# Nanobody mutations against a lipocalin/cytosolic fatty-acid binding domain-containing protein

Target sequence: MVQIEGKYVCEKNENLNEFFSSIGVPFVPRKIMCNSSPSMEIKKEGEKWTITTITLFRTAVTEFKLGEEYEEDMPGGKLRCVTTMEGDNKLVTNTKAQNGTTVTRTYEFTDDQCLITYQHGETGTIGKRYFKRT

Starting nanobody, numbered sequentially along the chain: EVQLLESGGGEVQPGGSLRLSCAASGFTISTVPMHWYRQAPGKQREWVSTILKDGSTFYAESVKGRFTISRDNAKNTLYLQMSSLRAEDTAVYYCARDRTRGSYEDVWGQGTLVTVKP

Folding the sequences together gives this model.
Amino acid sequence: MVQIEGKYVCEKNENLNEFFSSIGVPFVPRKIMCNSSPSMEIKKEGEKWTITTITLFRTAVTEFKLGEEYEEDMPGGKLRCVTTMEGDNKLVTNTKAQNGTTVTRTYEFTDDQCLITYQHGETGTIGKRYFKRT
Amino acid sequence: EVQLLESGGGEVQPGGSLRLSCAASGFTISTVPMHWYRQAPGKQREWVSTILKDGSTFYAESVKGRFTISRDNAKNTLYLQMSSLRAEDTAVYYCARDRTRGSYEDVWGQGTLVTVKP
Repeated sequence: MVQIEGKYVCEKNENLNEFFSSIGVPFVPRKIMCNSSPSMEIKKEGEKWTITTITLFRTAVTEFKLGEEYEEDMPGGKLRCVTTMEGDNKLVTNTKAQNGTTVTRTYEFTDDQCLITYQHGETGTIGKRYFKRT
Repeated sequence: EVQLLESGGGEVQPGGSLRLSCAASGFTISTVPMHWYRQAPGKQREWVSTILKDGSTFYAESVKGRFTISRDNAKNTLYLQMSSLRAEDTAVYYCARDRTRGSYEDVWGQGTLVTVKP
């Protein structure tokens, strides 16, 4: 089983402007987010997962159990989320915004990397962030 | 090794102007997004302005038209020109370097106090 828990730094982004635009992120925050390199920490305590995402603007803490619905707070409102495990190296988060927009967020782990793929459920637009374990 | 040092704060009357400076060392200021934040007593730290690697600039609505972010790459220094200052602009102002790729932490200066007299 690959190591999932740990601290990660973002090293590379792909197509984030197009992805954030597709989900309605306004121009100013979109440009800042696309030029940003967030840090991420993942912990697991019993059945509870905690993903902490750190930027200059905020620290976002998300807690969940696999298969159980939870909410994420975002500047544009609340997202309804469910996260599941695929195999021993993938976390898949399905989200639904209040306006009905869906996004699939796939975390693919290796021993020293995590690739996050974001896909707009309706348009198919894909963005990516490449993280390295630190 | 990486450091940010703000200067230029002080006391000013409403309607006045100040120019804040942020001297950077240990990295090249033009290679990464740079930001100004402020924190008034008892309040959360608030984003003020950003300059991106490509030189694009962005402002919080509360300061748009009154503040200008800029940089001098030869001096490796970030600036915030503040004009038409108001009492609500009173705060400690921080410059910050966004996380570089491969770095876990942002870099912050110590801050410089701006006081706009009521």

All structures and binding outcomes here are a computer model's predictions, not measurements.

## Y to N at position 104

Changing Y to N at position 104, in CDR3, makes predicted binding much stronger. The tyrosine lies against target K7, V9, S39 and I54, with a backbone hydrogen bond to S39, whereas asparagine only grazes V9 and S39.

Elsewhere, binder G102 gains a backbone-to-backbone hydrogen bond with target C10, binder D98 bonds to the backbone of target L56, and binder W47 reaches target V28. Binder H35 and R99 lose contact with target L56 and S37, respectively. Removing the bulky ring may let CDR3 settle against the target's strand. This variant becomes the running best.

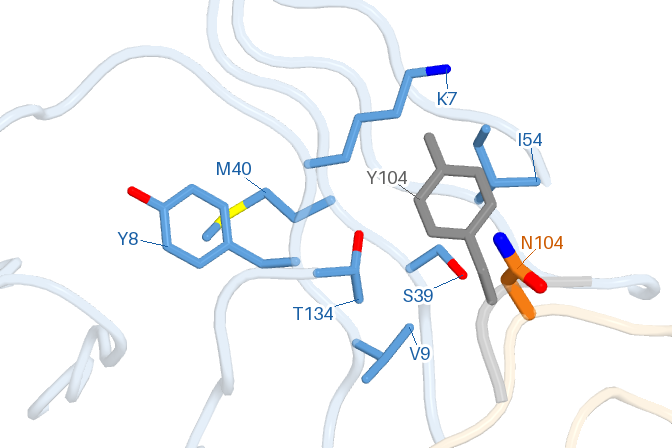
Y to N at position 104, with the old side chain gray, the new one orange, and target residues including K7, V9, S39 and I54 blue. The close-ups each come from a single predicted structure, whose polar contacts are dashed; the text goes by what most predictions agree on, which may be fewer bonds.

## A to L at position 96, R to N at position 101

With A to L at position 96 and R to N at position 101, the nanobody is a far poorer predicted binder. In the running best's CDR3, A96 skims target L56 and R101 rests on target E11. The variant cannot be placed reliably. Crowding by leucine or loss of a positive charge beside the glutamate could be responsible.

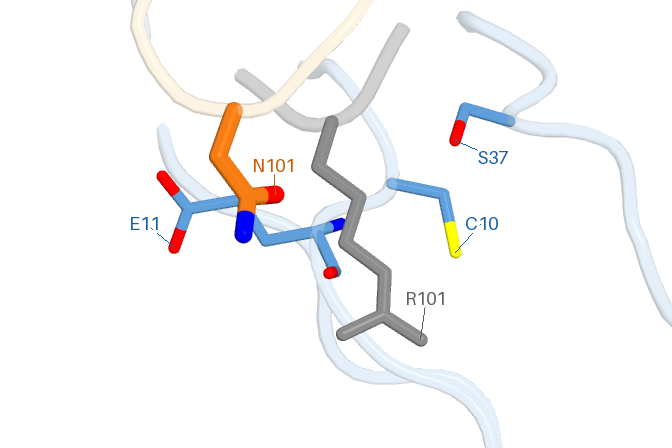
R to N at position 101, beside target C10, E11 and S37.

## D to L at position 98, R to F at position 101

Predicted binding is much weaker after D to L at position 98 and R to F at position 101. D98, in CDR3, touches target T55 and L56 and hydrogen-bonds to the latter's backbone. The new contacts are uncertain, but leucine's side chain cannot form that bond, and phenylalanine offers target E11 no complementary charge.

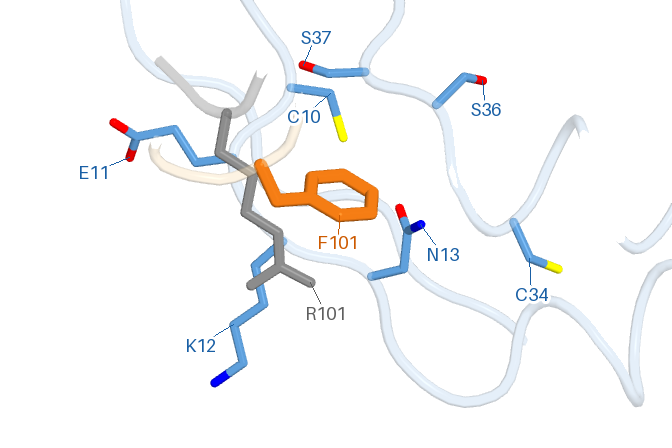
R to F at position 101, near target C10, E11, K12 and S37.

## T to S at position 100, G to P at position 102

Pairing T to S at position 100 with G to P at position 102 greatly weakens predicted binding. In CDR3, T100 only brushes target C10 and S37, while G102 makes the backbone bond to C10. No dependable pose emerges. Proline restricts the backbone and lacks an amide hydrogen, so it may disrupt that pairing, though its effect is not isolated.

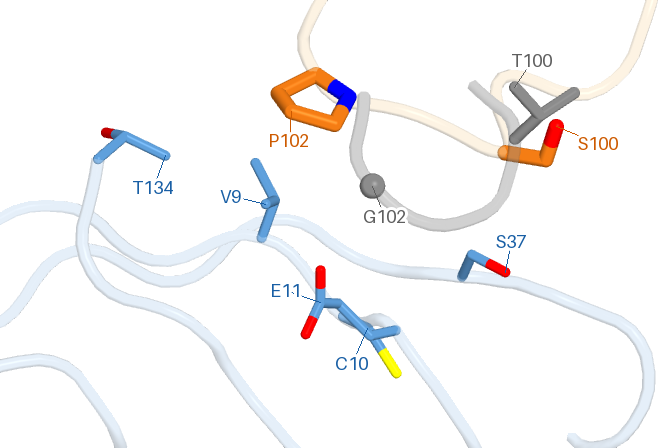
T to S at position 100 and G to P at position 102, overlaid on the earlier pose near target V9, C10 and S37.

## P to A at position 33, D to F at position 98

Together, P to A at position 33 and D to F at position 98 give a much poorer predicted binder. P33, in CDR1, lightly touches target N35. Alanine might loosen that loop, and phenylalanine gives up aspartate's bond to target L56, but there is no trustworthy pose to check either idea.

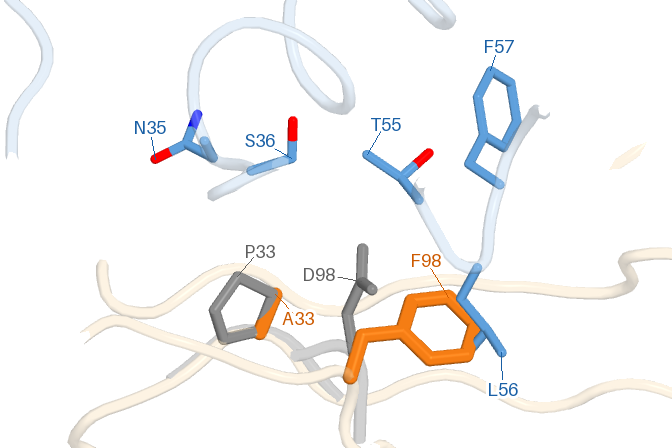
P to A at position 33 and D to F at position 98, overlaid on the earlier pose near target N35, T55 and L56.

## F to Y at position 58

The CDR2 mutation F to Y at position 58 makes predicted binding far weaker. Both rings contact target F27, V28 and K31. Binder Y37 and D98 lose their hydrogen bonds to target L56, although binder H35, Y37 and A96 gain packing on the target's L56–F57 loop. The added hydroxyl may suit the largely nonpolar helical patch poorly and shift the nanobody.

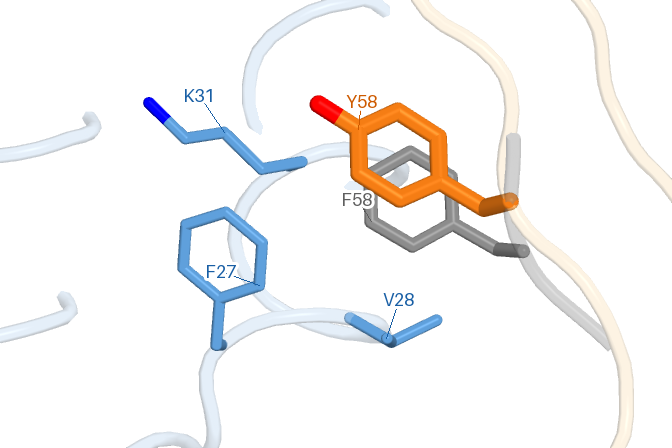
F to Y at position 58, against target F27, V28 and K31.

## L to M at position 52, D to W at position 106

Mutating L to M at position 52 and D to W at position 106 produces a far poorer predicted binder. In the running best, CDR2's L52 meets target N35 and CDR3's D106 meets target L56. Tryptophan could overcrowd the latter site, but the variant's placement is unresolved and methionine may also contribute.

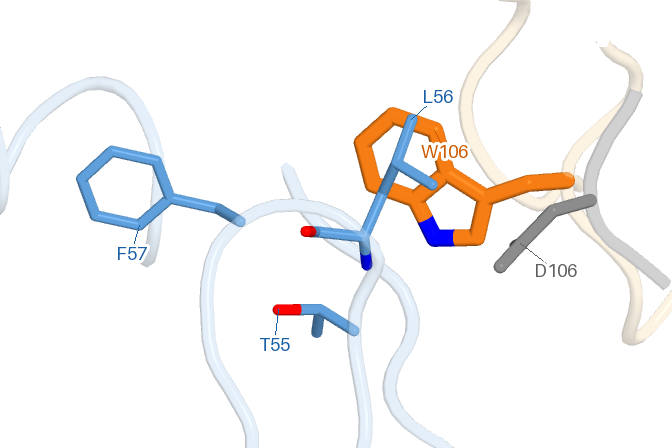
D to W at position 106, superimposed on the earlier pose by target T55, L56 and F57.

## R to N at position 101, G to F at position 102

Combining R to N at position 101 with G to F at position 102 leaves predicted binding much weaker. The original pair engages target E11 and C10, while the replacements yield no credible pose. The lost charge and the added bulk where the backbones meet are both plausible causes.

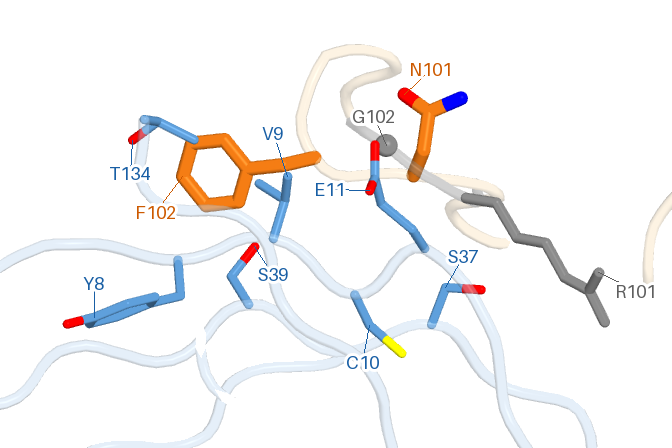
R to N at position 101 and G to F at position 102, laid over the earlier pose near target V9, C10 and E11.

## D to F at position 98

On its own, D to F at position 98 makes a far poorer predicted binder. The model cannot settle on a complex. Aspartate's compact, polar side chain probably suits the space beside target T55 and L56 better than a large nonpolar ring does.

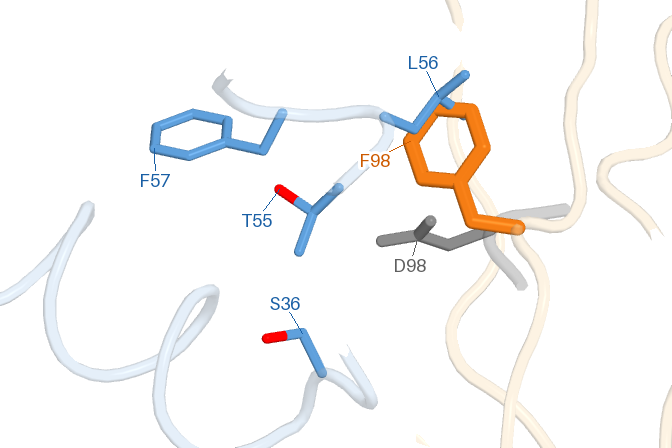
D to F at position 98, set on the earlier pose beside target T55, L56 and F57.

## L to Y at position 52, G to K at position 102

After L to Y at position 52 and G to K at position 102, predicted binding is sharply weaker. Both mutations add bulk, one beside target N35 and the other at the backbone bond with target C10. With the new geometry uncertain, neither can be singled out.

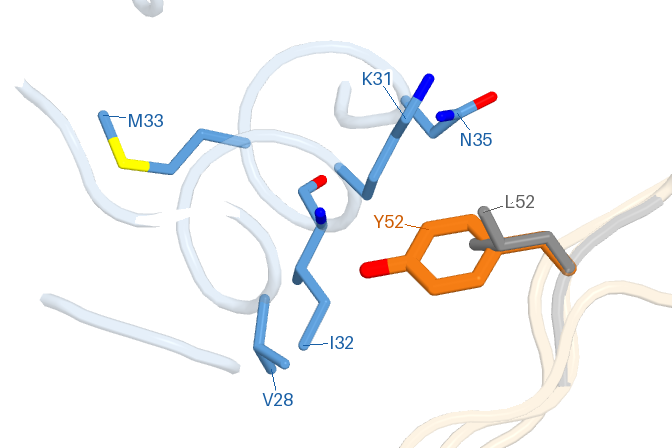
L to Y at position 52, overlaid on the earlier pose near target K31, I32 and N35.

## T to D at position 100, G to P at position 102

This trial joins T to D at position 100 with G to P at position 102, and predicted binding is much weaker. No reliable structure shows what becomes of the contacts with target C10 and S37. Proline at 102 fares as poorly beside aspartate as beside serine, making it the likelier cause.

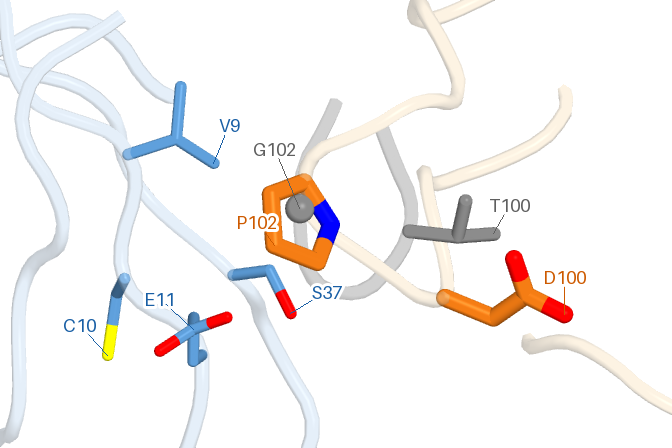
T to D at position 100 and G to P at position 102, near target V9, C10, E11 and S37.

## F to L at position 58, T to P at position 100

Introducing F to L at position 58 and T to P at position 100 gives a better predicted binder. Leucine keeps the contact with target K31 but gives up F27 and V28. Proline retains threonine's light touch on target S37, though not on C10.

Binder H35 now packs against target L56 and F57, and binder Y37 against F57. Binder Y37 and D98 lose their hydrogen bonds to target L56, and binder R99 leaves target P38. Similar changes around L56 accompany tyrosine at binder position 58, so they alone do not explain the gain. Proline may steady CDR3, or leucine may fit the helix more easily. Both mutations are carried into the running best.

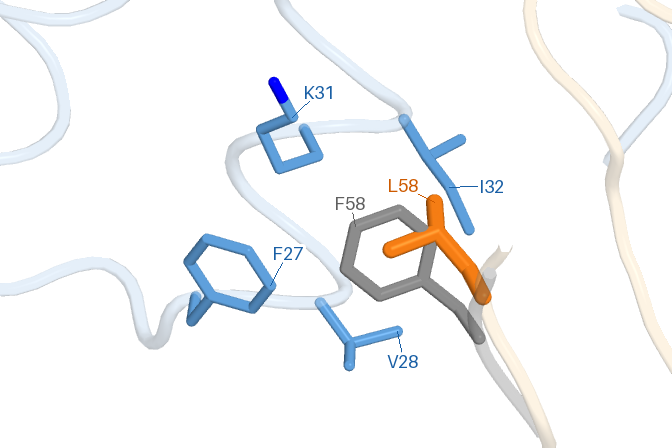
F to L at position 58, near target F27, V28, K31 and I32.

## S to G at position 103

Changing S to G at position 103, in CDR3, weakens predicted binding. Both residues only graze target V9 and S37, and binder R99 regains target P38, so the contacts do not explain the loss. Glycine may make the loop too flexible.

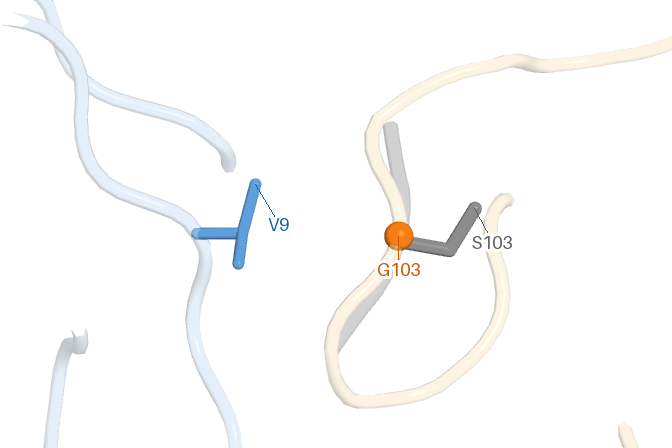
S to G at position 103, beside target V9.

## P to Y at position 33, D to N at position 106

With P to Y at position 33 and D to N at position 106, predicted binding is far weaker. Tyrosine adds bulk near target N35, and asparagine removes a charge beside target L56. Either could matter, and the variant's pose is uncertain.

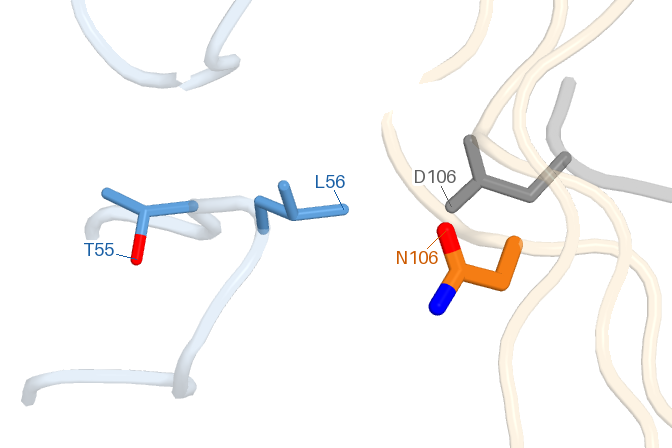
D to N at position 106, by target T55 and L56.

## L to H at position 58

The mutation L to H at position 58 yields a much poorer predicted binder. Histidine keeps the contact with target K31 and even adds F27. As with tyrosine, a more polar side chain may be unsuited to this patch.

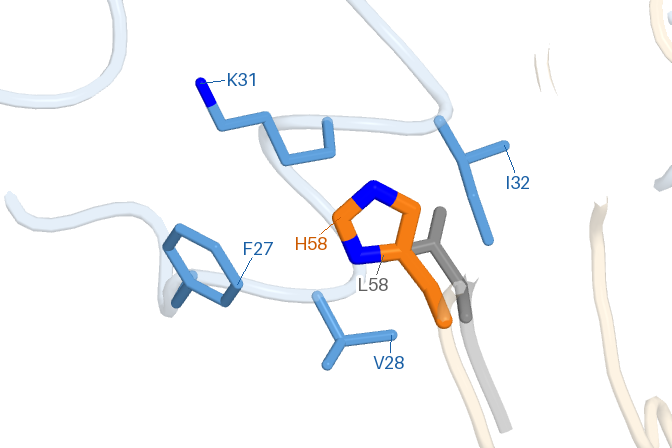
L to H at position 58, near target F27, V28, K31 and I32.

## D to A at position 98

After D to A at position 98, predicted binding is much weaker. In the running best, aspartate touches target L56 without hydrogen-bonding to it, and the alanine variant has no dependable pose. Aspartate's value therefore seems to go beyond that bond, perhaps because its polar group helps shape CDR3.

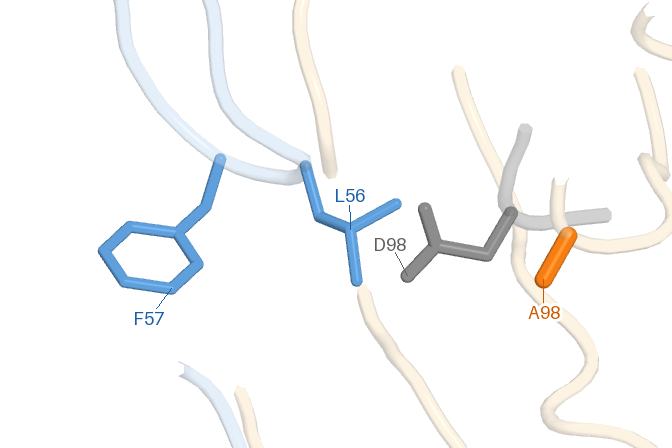
D to A at position 98, beside target L56 and F57.

## The final design and what the predictions favor

The best design overall carries F to L at position 58, T to P at position 100 and Y to N at position 104. It is a far better predicted binder than the starting nanobody, and its interface is modelled with confidence.

Final sequence: EVQLLESGGGEVQPGGSLRLSCAASGFTISTVPMHWYRQAPGKQREWVSTILKDGSTLYAESVKGRFTISRDNAKNTLYLQMSSLRAEDTAVYYCARDRPRGSNEDVWGQGTLVTVKP

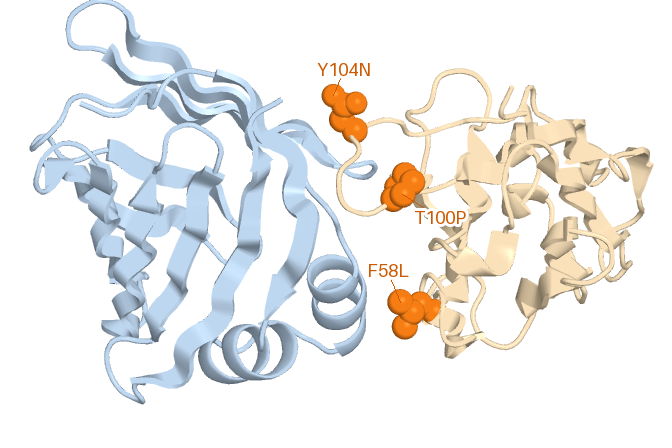
The whole final complex, with the target pale blue, the binder pale orange and the side chains that differ from the start as orange spheres.

The predictions favor a binder that cradles the target's L56–F57 loop with the rings of H35, Y37, W47 and W108, flanked by D98 and D106. Binder W47, L52 and L58 meet the target's helix. Position 58 appears to prefer a nonpolar side chain, leucine or phenylalanine, over tyrosine or histidine.

In CDR3, the favored design keeps R99 hydrogen-bonded to target S39 and the I54 backbone, positively charged R101 beside target E11, and G102 paired with the backbone of target C10. Proline is accommodated at 100, serine is preferred to glycine at 103, and compact asparagine is strongly preferred to tyrosine at 104.

The predictions argue against nonpolar replacements for binder D98. They also disfavor every tested variant that changes binder P33, L52, A96, R101, G102 or D106, although those mutations appear only in pairs.